A binder for this site has to cover a largely nonpolar surface that offers few big side chains to grip. Much of it is alanine, valine and proline on helices, interspersed with polar groups that need either water or a hydrogen-bonding partner. The target is a RIP homotypic interaction motif-containing protein from Streptosporangiales, possibly just one domain of it, and the binder is a 63-residue minibinder. All structures and binding outcomes here come from computation, with nothing measured.

Target sequence: MTVAIATAMAGKAVEVAGEPVRAAVAELSRRVRTRLRGRPSDEEALARAAEDPAPGRITTLASAIEHLMAEDPEFGAEARTLWNQAQTNAAATNDGVVNVLNGQAGRVVQLRDVHGDVNIG

Starting binder: SRRKELLEILKDFSKQSSDILKILIKMLEKEKSPKIREKIIQDIKDHIGFSNFIIYQILKQLQ

Predicted structure:
Amino acid sequence: MTVAIATAMAGKAVEVAGEPVRAAVAELSRRVRTRLRGRPSDEEALARAAEDPAPGRITTLASAIEHLMAEDPEFGAEARTLWNQAQTNAAATNDGVVNVLNGQAGRVVQLRDVHGDVNIG
Amino acid sequence: SRRKELLEILKDFSKQSSDILKILIKMLEKEKSPKIREKIIQDIKDHIGFSNFIIYQILKQLQ
Repeated sequence: MTVAIATAMAGKAVEVAGEPVRAAVAELSRRVRTRLRGRPSDEEALARAAEDPAPGRITTLASAIEHLMAEDPEFGAEARTLWNQAQTNAAATNDGVVNVLNGQAGRVVQLRDVHGDVNIG
Repeated sequence: SRRKELLEILKDFSKQSSDILKILIKMLEKEKSPKIREKIIQDIKDHIGFSNFIIYQILKQLQ
């Protein structure tokens, strides 16, 4: 969840992907940004990921969001509700493509042994 | 042009999405706690699903 949220908040791709993507995550992104305010290291994590969404910056921002959700259970519950709605909206928009990729993700999560290759695409 | 800009953003995002996935898989390979493994697995699923949603929406603009 939090990695996907961080990706959505940080990327230029979300800005150019248009209304369906922005609408799917708009309220969640707004709520997360509001809760990061006044927390200098978290604000910096967002700014750095937004400047250049390198994988390490995305995972750092994701960890910041996770920590915030653990500190504030009411926010955490709200964020999870909004994320579930965003996933439902995304599935409805991209039904065929999203279903195929969710099938691939399902195969990945069934693998108990990760010593071999996990090739999703 | 706008089309060339969208193609470059798509290429960059696809590369970044793949690199994030590799990090998540490496984290899963190291993790032994069943609860934490399940969380990482869910993060992988969410990342793939949402990344592909973004890619699809950009591709629609190119058509």

The binder meets the target with two helices. The first runs past the target's Val16, Ala13 and Pro55, while the second reaches from Met1 and Trp83 across Val21 to Asn94. Each candidate is made from the current lead, initially this starting design, and every substitution is in the binder.

The first candidate is Leu28Phe, and its predicted consequence for complex formation is a loss. Leu28, on the first helix, has no consistent contact with the target, whereas the phenylalanine reaches the target's Val118. But the binder shifts, giving up Lys39's packing against the target's Glu66 and Asp46's hydrogen bond to the target's Gln87. The new contact seems not to repay what it disturbs.

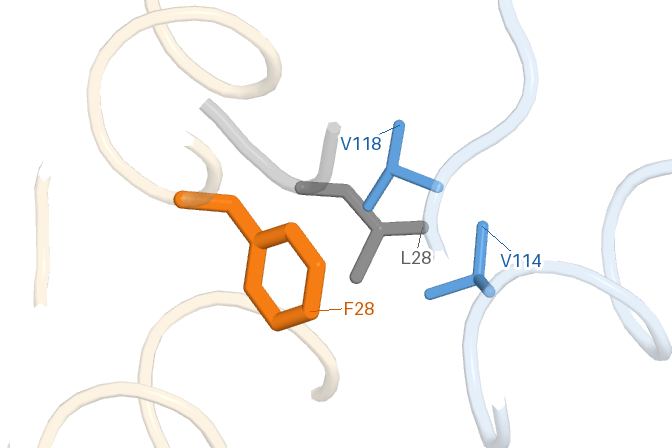
Leu28Phe near the target's Val114 and Val118, with the old side chain in gray, the new one in orange and target residues in blue. Here and below, any dashes link polar atoms that lie close in one sampled model; the text follows the consensus of the predictions, so the two can differ.

With the current lead as the baseline, Asp19Glu + Asp46Gly lowers predicted affinity. In the lead, Asp19 on the first helix rests against the target's Pro55. Asp46, on the second, lies against Met1 and Trp83 and hydrogen bonds to Gln87 and the Met1 backbone. The candidate has no reliable pose. Glycine removes a well-connected side chain and tends to destabilize helices, making it a plausible culprit, though the pair cannot be separated here.

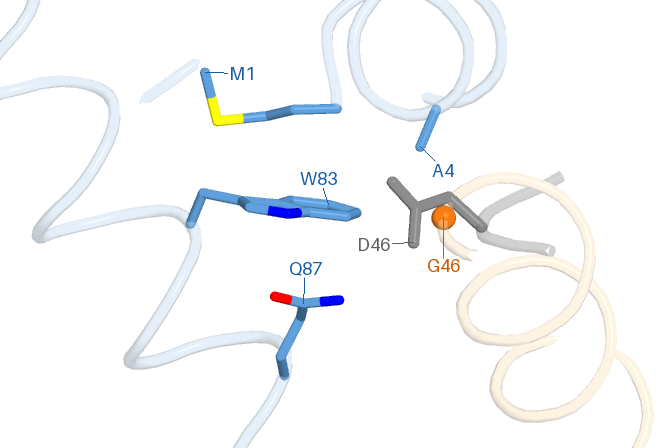
Asp46Gly with the target's Met1, Ala4, Trp83 and Gln87.

The Asp46Asn variant is predicted to bind less tightly than the lead. Asparagine still touches the target's Met1 and Trp83 and hydrogen bonds to Gln87, but it trades the bond to the Met1 backbone for one to Trp83. Since the two side chains are almost the same size, the backbone bond or the negative charge probably matters.

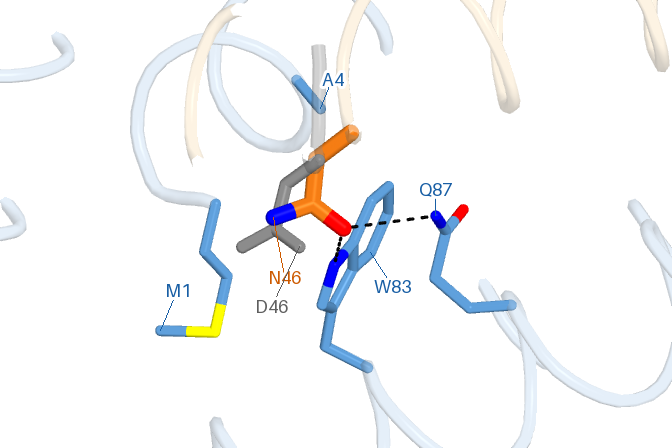
Asp46Asn beside the target's Met1, Trp83 and Gln87.

Introducing Tyr56Phe + Gln57Leu lowers the binder's computed affinity. On the second helix, Tyr56 normally covers the target's Asn94 and Val97, and Gln57 sits against Ala17 and Val21. Both substitutions strip away polar groups, and the model no longer places the binder with confidence. This stretch may need some hydrogen-bonding capacity, although either change could be responsible.

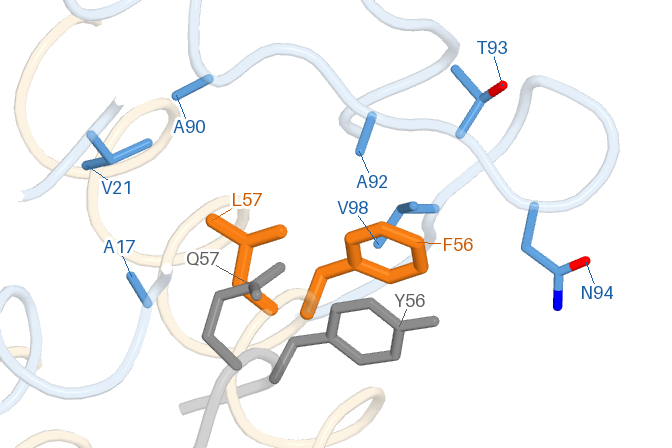
Tyr56Phe + Gln57Leu among the target's Ala17, Val21, Thr93 and Asn94.

With Asp19Asn in place, the binder is expected to underperform the lead. The aspartate's only partner is the target's Pro55, and the variant yields no dependable pose. A proline contact gives no obvious reason to prefer an acid over an amide, so the contacts leave this result unexplained.

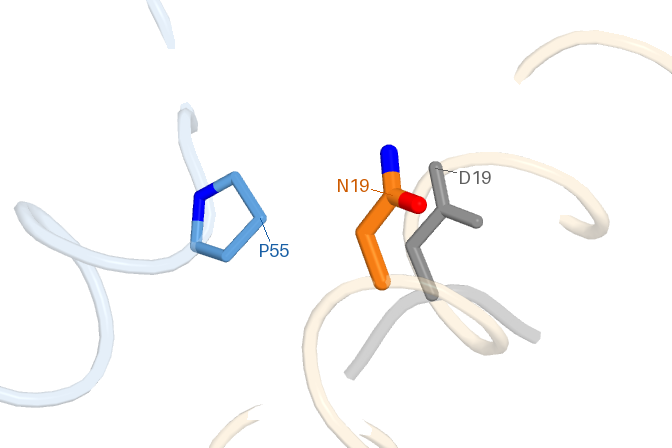
Asp19Asn next to the target's Pro55.

Introducing Ile54Gln sharply decreases predicted affinity. Ile54, on the second helix, nestles among the target's Ala13, Val14 and Val21, and with glutamine the binder's placement becomes uncertain. A likely reason is that burying an amide costs it its water, and these hydrocarbon side chains offer no hydrogen bonds in return.

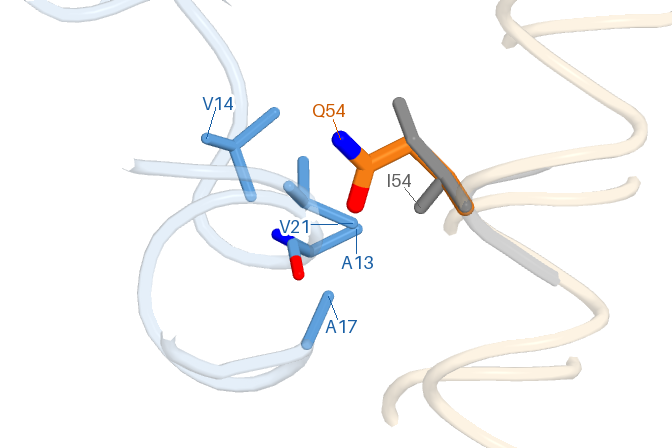
Ile54Gln, overlaid on the earlier design's pose, with the target's Ala13, Val14, Ala17 and Val21.

For Ile20Tyr, the modelled consequence is a large loss. Ile20 projects from the first helix onto the target's Pro55 and Ile58. The variant finds no convincing pose, perhaps because a rigid ring tipped with a hydroxyl is too bulky and polar for this spot.

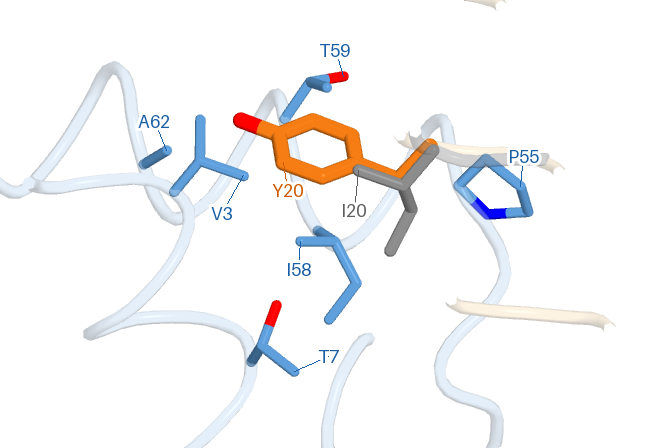
Ile20Tyr, superimposed on the earlier design's pose, near the target's Val3, Pro55 and Ile58.

Measured against the lead's prediction, Ile20Lys lowers affinity steeply. Again no trustworthy pose replaces the isoleucine's fit against the target's Pro55 and Ile58. Lysine is slimmer and more flexible than tyrosine but brings a charge to these nonpolar neighbors. Together, the two results suggest that the position needs a compact, nonpolar side chain.

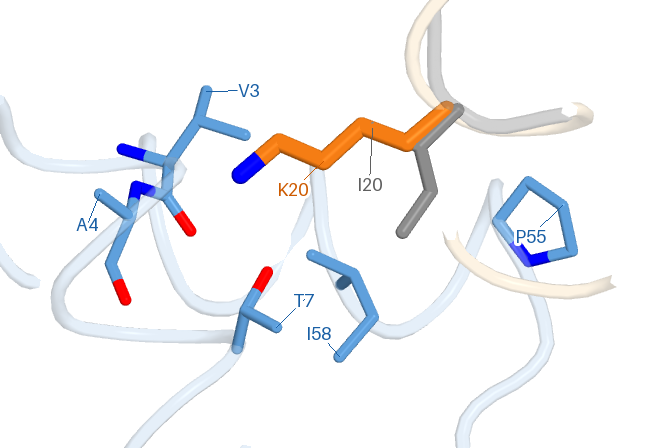
Ile20Lys, placed on the earlier design's pose, near the target's Val3, Pro55 and Ile58.

The complex with the Asp43Phe variant is predicted to be far weaker than the lead's. Asp43, on the second helix, touches the target's Val3 and hydrogen bonds to the Met1 backbone, while sitting near the like-charged Glu66. Phenylalanine would remove that repulsion, but it is much larger and its side chain cannot make the bond. No clear pose emerges, which suggests that the aspartate's fit is worth the unfavorable charge.

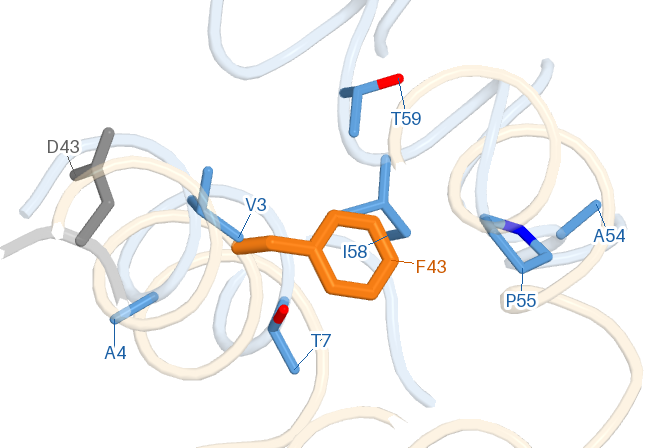
Asp43Phe, overlaid on the earlier design's pose, with the target's Val3, Ala4, Thr7 and Ile58.

Introducing Phe50Gln + Ile58Phe greatly lowers computed affinity. Both positions are on the second helix, where Phe50 contacts the target's Ala8, Val25 and Trp83, and Ile58 contacts Val16 and Ala17. The candidate lacks a credible pose. One change puts a polar group in a hydrophobic patch and the other adds bulk against small residues, so either could do the damage.

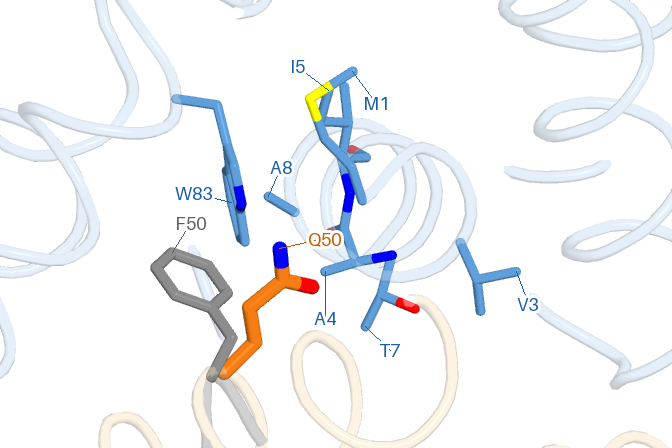
Phe50Gln, shown on the earlier design's pose, with the target's Ala4, Thr7, Ala8 and Trp83.

With Phe13Arg + Asp43Glu in place, the binder is predicted to fall far short of the lead, and its position is unresolved. Phe13, on the first helix, had covered the target's Thr7 and Ala13, an unpromising place for a charge. Glutamate keeps the charge at position 43 but lengthens the side chain, which could spoil the bond to the target's Met1 backbone. Neither effect is isolated.

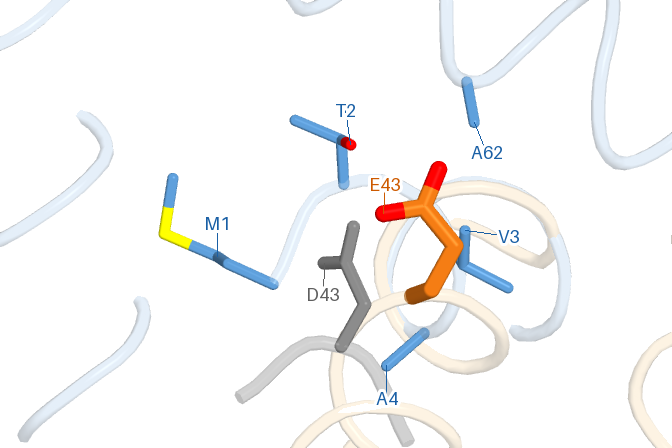
Asp43Glu, superimposed on the earlier design's pose, beside the target's Met1, Thr2 and Val3.

Introducing Ile20Leu increases predicted affinity, and this candidate becomes the current lead. Leucine keeps the contacts with the target's Pro55 and Ile58 and also reaches Val3. The binder resettles, bringing its Ile54 and Gln57 against the target's Val16 while Asp46 loses its bond to Gln87. Unlike tyrosine or lysine, leucine preserves isoleucine's size and nonpolar character. Branching one carbon farther from the backbone apparently suits the space better.

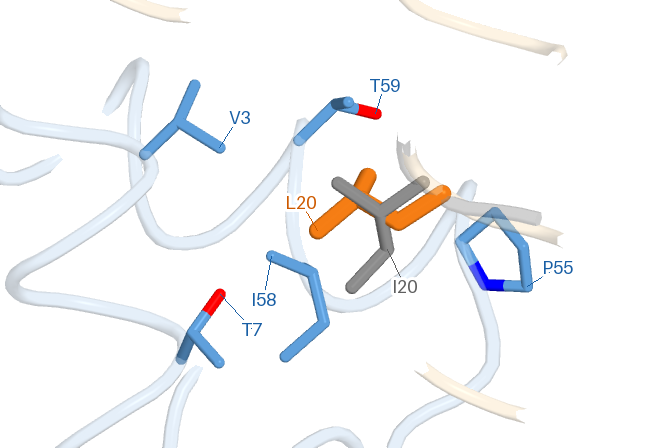
Ile20Leu with the target's Val3, Pro55 and Ile58.

Next is Phe53Leu, with a predicted gain in binding that makes it the new lead, carrying Leu20 along. On the second helix, Phe53 had touched the target's Ala17, Val21, Ala90, Thr93 and Asn94, while leucine settles on just Val21 and Ala90. The pose moves again. Asp46 regains Trp83 and its hydrogen bond to Gln87, and Leu6 regains Val16, while Asp19 slips from Pro55 and Ile54 and Gln57 leave Val16. The smaller side chain may let the whole helix seat better, even though it touches less itself.

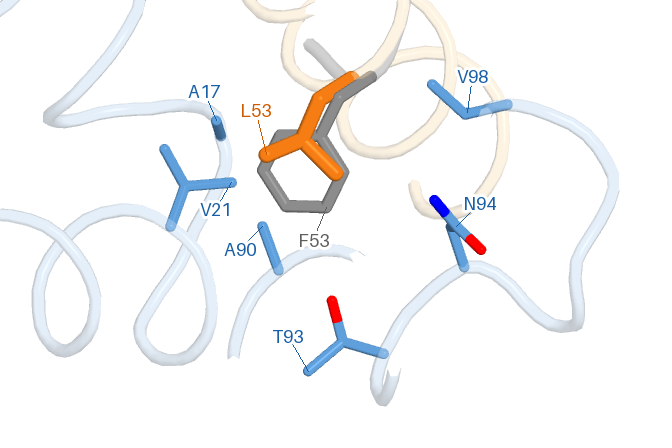
Phe53Leu among the target's Ala17, Val21, Ala90, Thr93 and Asn94.

Relative to that lead, Leu6Lys + Asp19Glu raises predicted affinity, and both substitutions are carried forward. Near the start of the first helix, Lys6 leans on the target's Val16 as leucine did, presumably through its hydrocarbon stem. Glu19, like the aspartate, only grazes Pro55, and the binder's Lys39 stops packing against the target's Glu66. These contacts do not account for the gain, and neither change can take the credit alone. Glu19 is at least tolerated here, which adds to the suspicion that glycine hurt the earlier pairing.

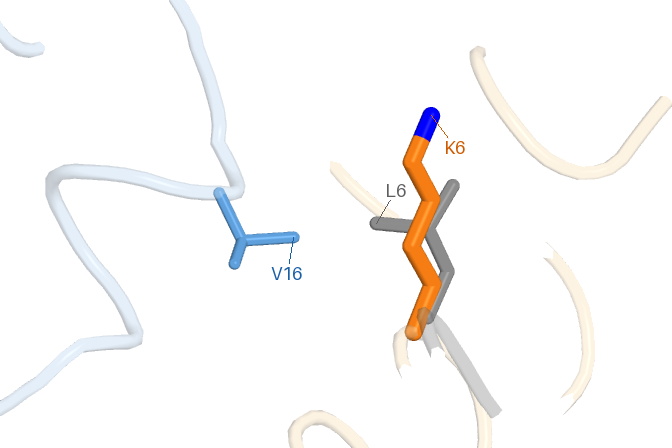
Leu6Lys beside the target's Val16.

The Asp46Met variant is expected to bind far less tightly than the lead. Methionine still touches the target's Met1, but the Trp83 contact and the hydrogen bonds to Gln87 and the Met1 backbone disappear. Nearby, Asp43 loses a bond to the target's Val3 backbone and Phe50 loses Ala4. Hydrophobic bulk seems a poor replacement for these polar links.

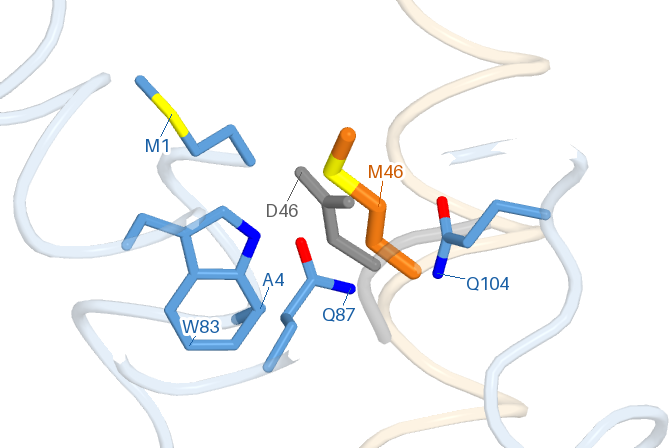
Asp46Met with the target's Met1, Ala4, Trp83 and Gln87.

Introducing Leu21Met + Asp46Glu lowers modelled affinity by a wide margin. Position 21, on the first helix, has no lasting target contact with either residue. Glu46 keeps the charge, the packing on the target's Met1 and Trp83 and the backbone bond, but it hydrogen bonds to Trp83 instead of Gln87. The extra carbon may misplace the carboxylate, which would fit the other results at 46, though an indirect effect of Met21 cannot be excluded.

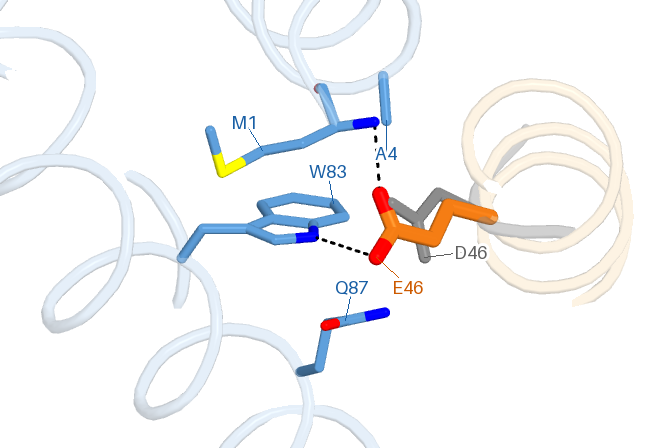
Asp46Glu beside the target's Met1, Trp83 and Gln87.

The best design overall is therefore Leu6Lys + Asp19Glu + Ile20Leu + Phe53Leu. It is predicted to bind far better than the starting design, with a confidently modelled interface.

Final binder: SRRKEKLEILKDFSKQSSELLKILIKMLEKEKSPKIREKIIQDIKDHIGFSNLIIYQILKQLQ

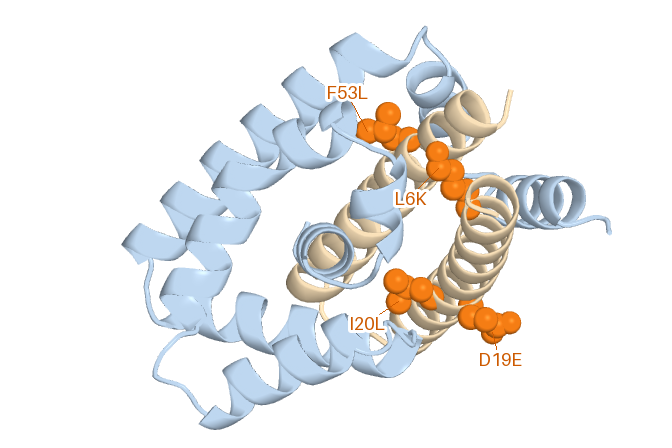
The whole final complex, with the target in pale blue, the binder in pale orange and side chains that differ from the start as orange spheres.

The predictions favor a binder with well-fitted nonpolar side chains on both helices. Leucine suits position 20, against the target's Val3, Pro55 and Ile58, and position 53, against Val21 and Ala90. Ile54 suits the target's Ala13 and Val14. Phe13, Phe50 and Ile58 complete this hydrophobic face and look worth keeping, though they are changed only in pairs.

Around that face, the predictions favor short acidic side chains at 43 and 46. Both aspartates bond to the backbone at the start of the target chain, and Asp46 also reaches Gln87. Tyr56 and Gln57, likewise tested only together, supply hydrogen bonds to the target's Asp95 and the Thr93 backbone in the final model. Lys6 and Glu19 are favored as a pair. The changes to avoid are polar or charged groups at 20 and 54, aromatic rings at 20, 28 and 43, asparagine at 19, and any of the tested replacements for Asp46.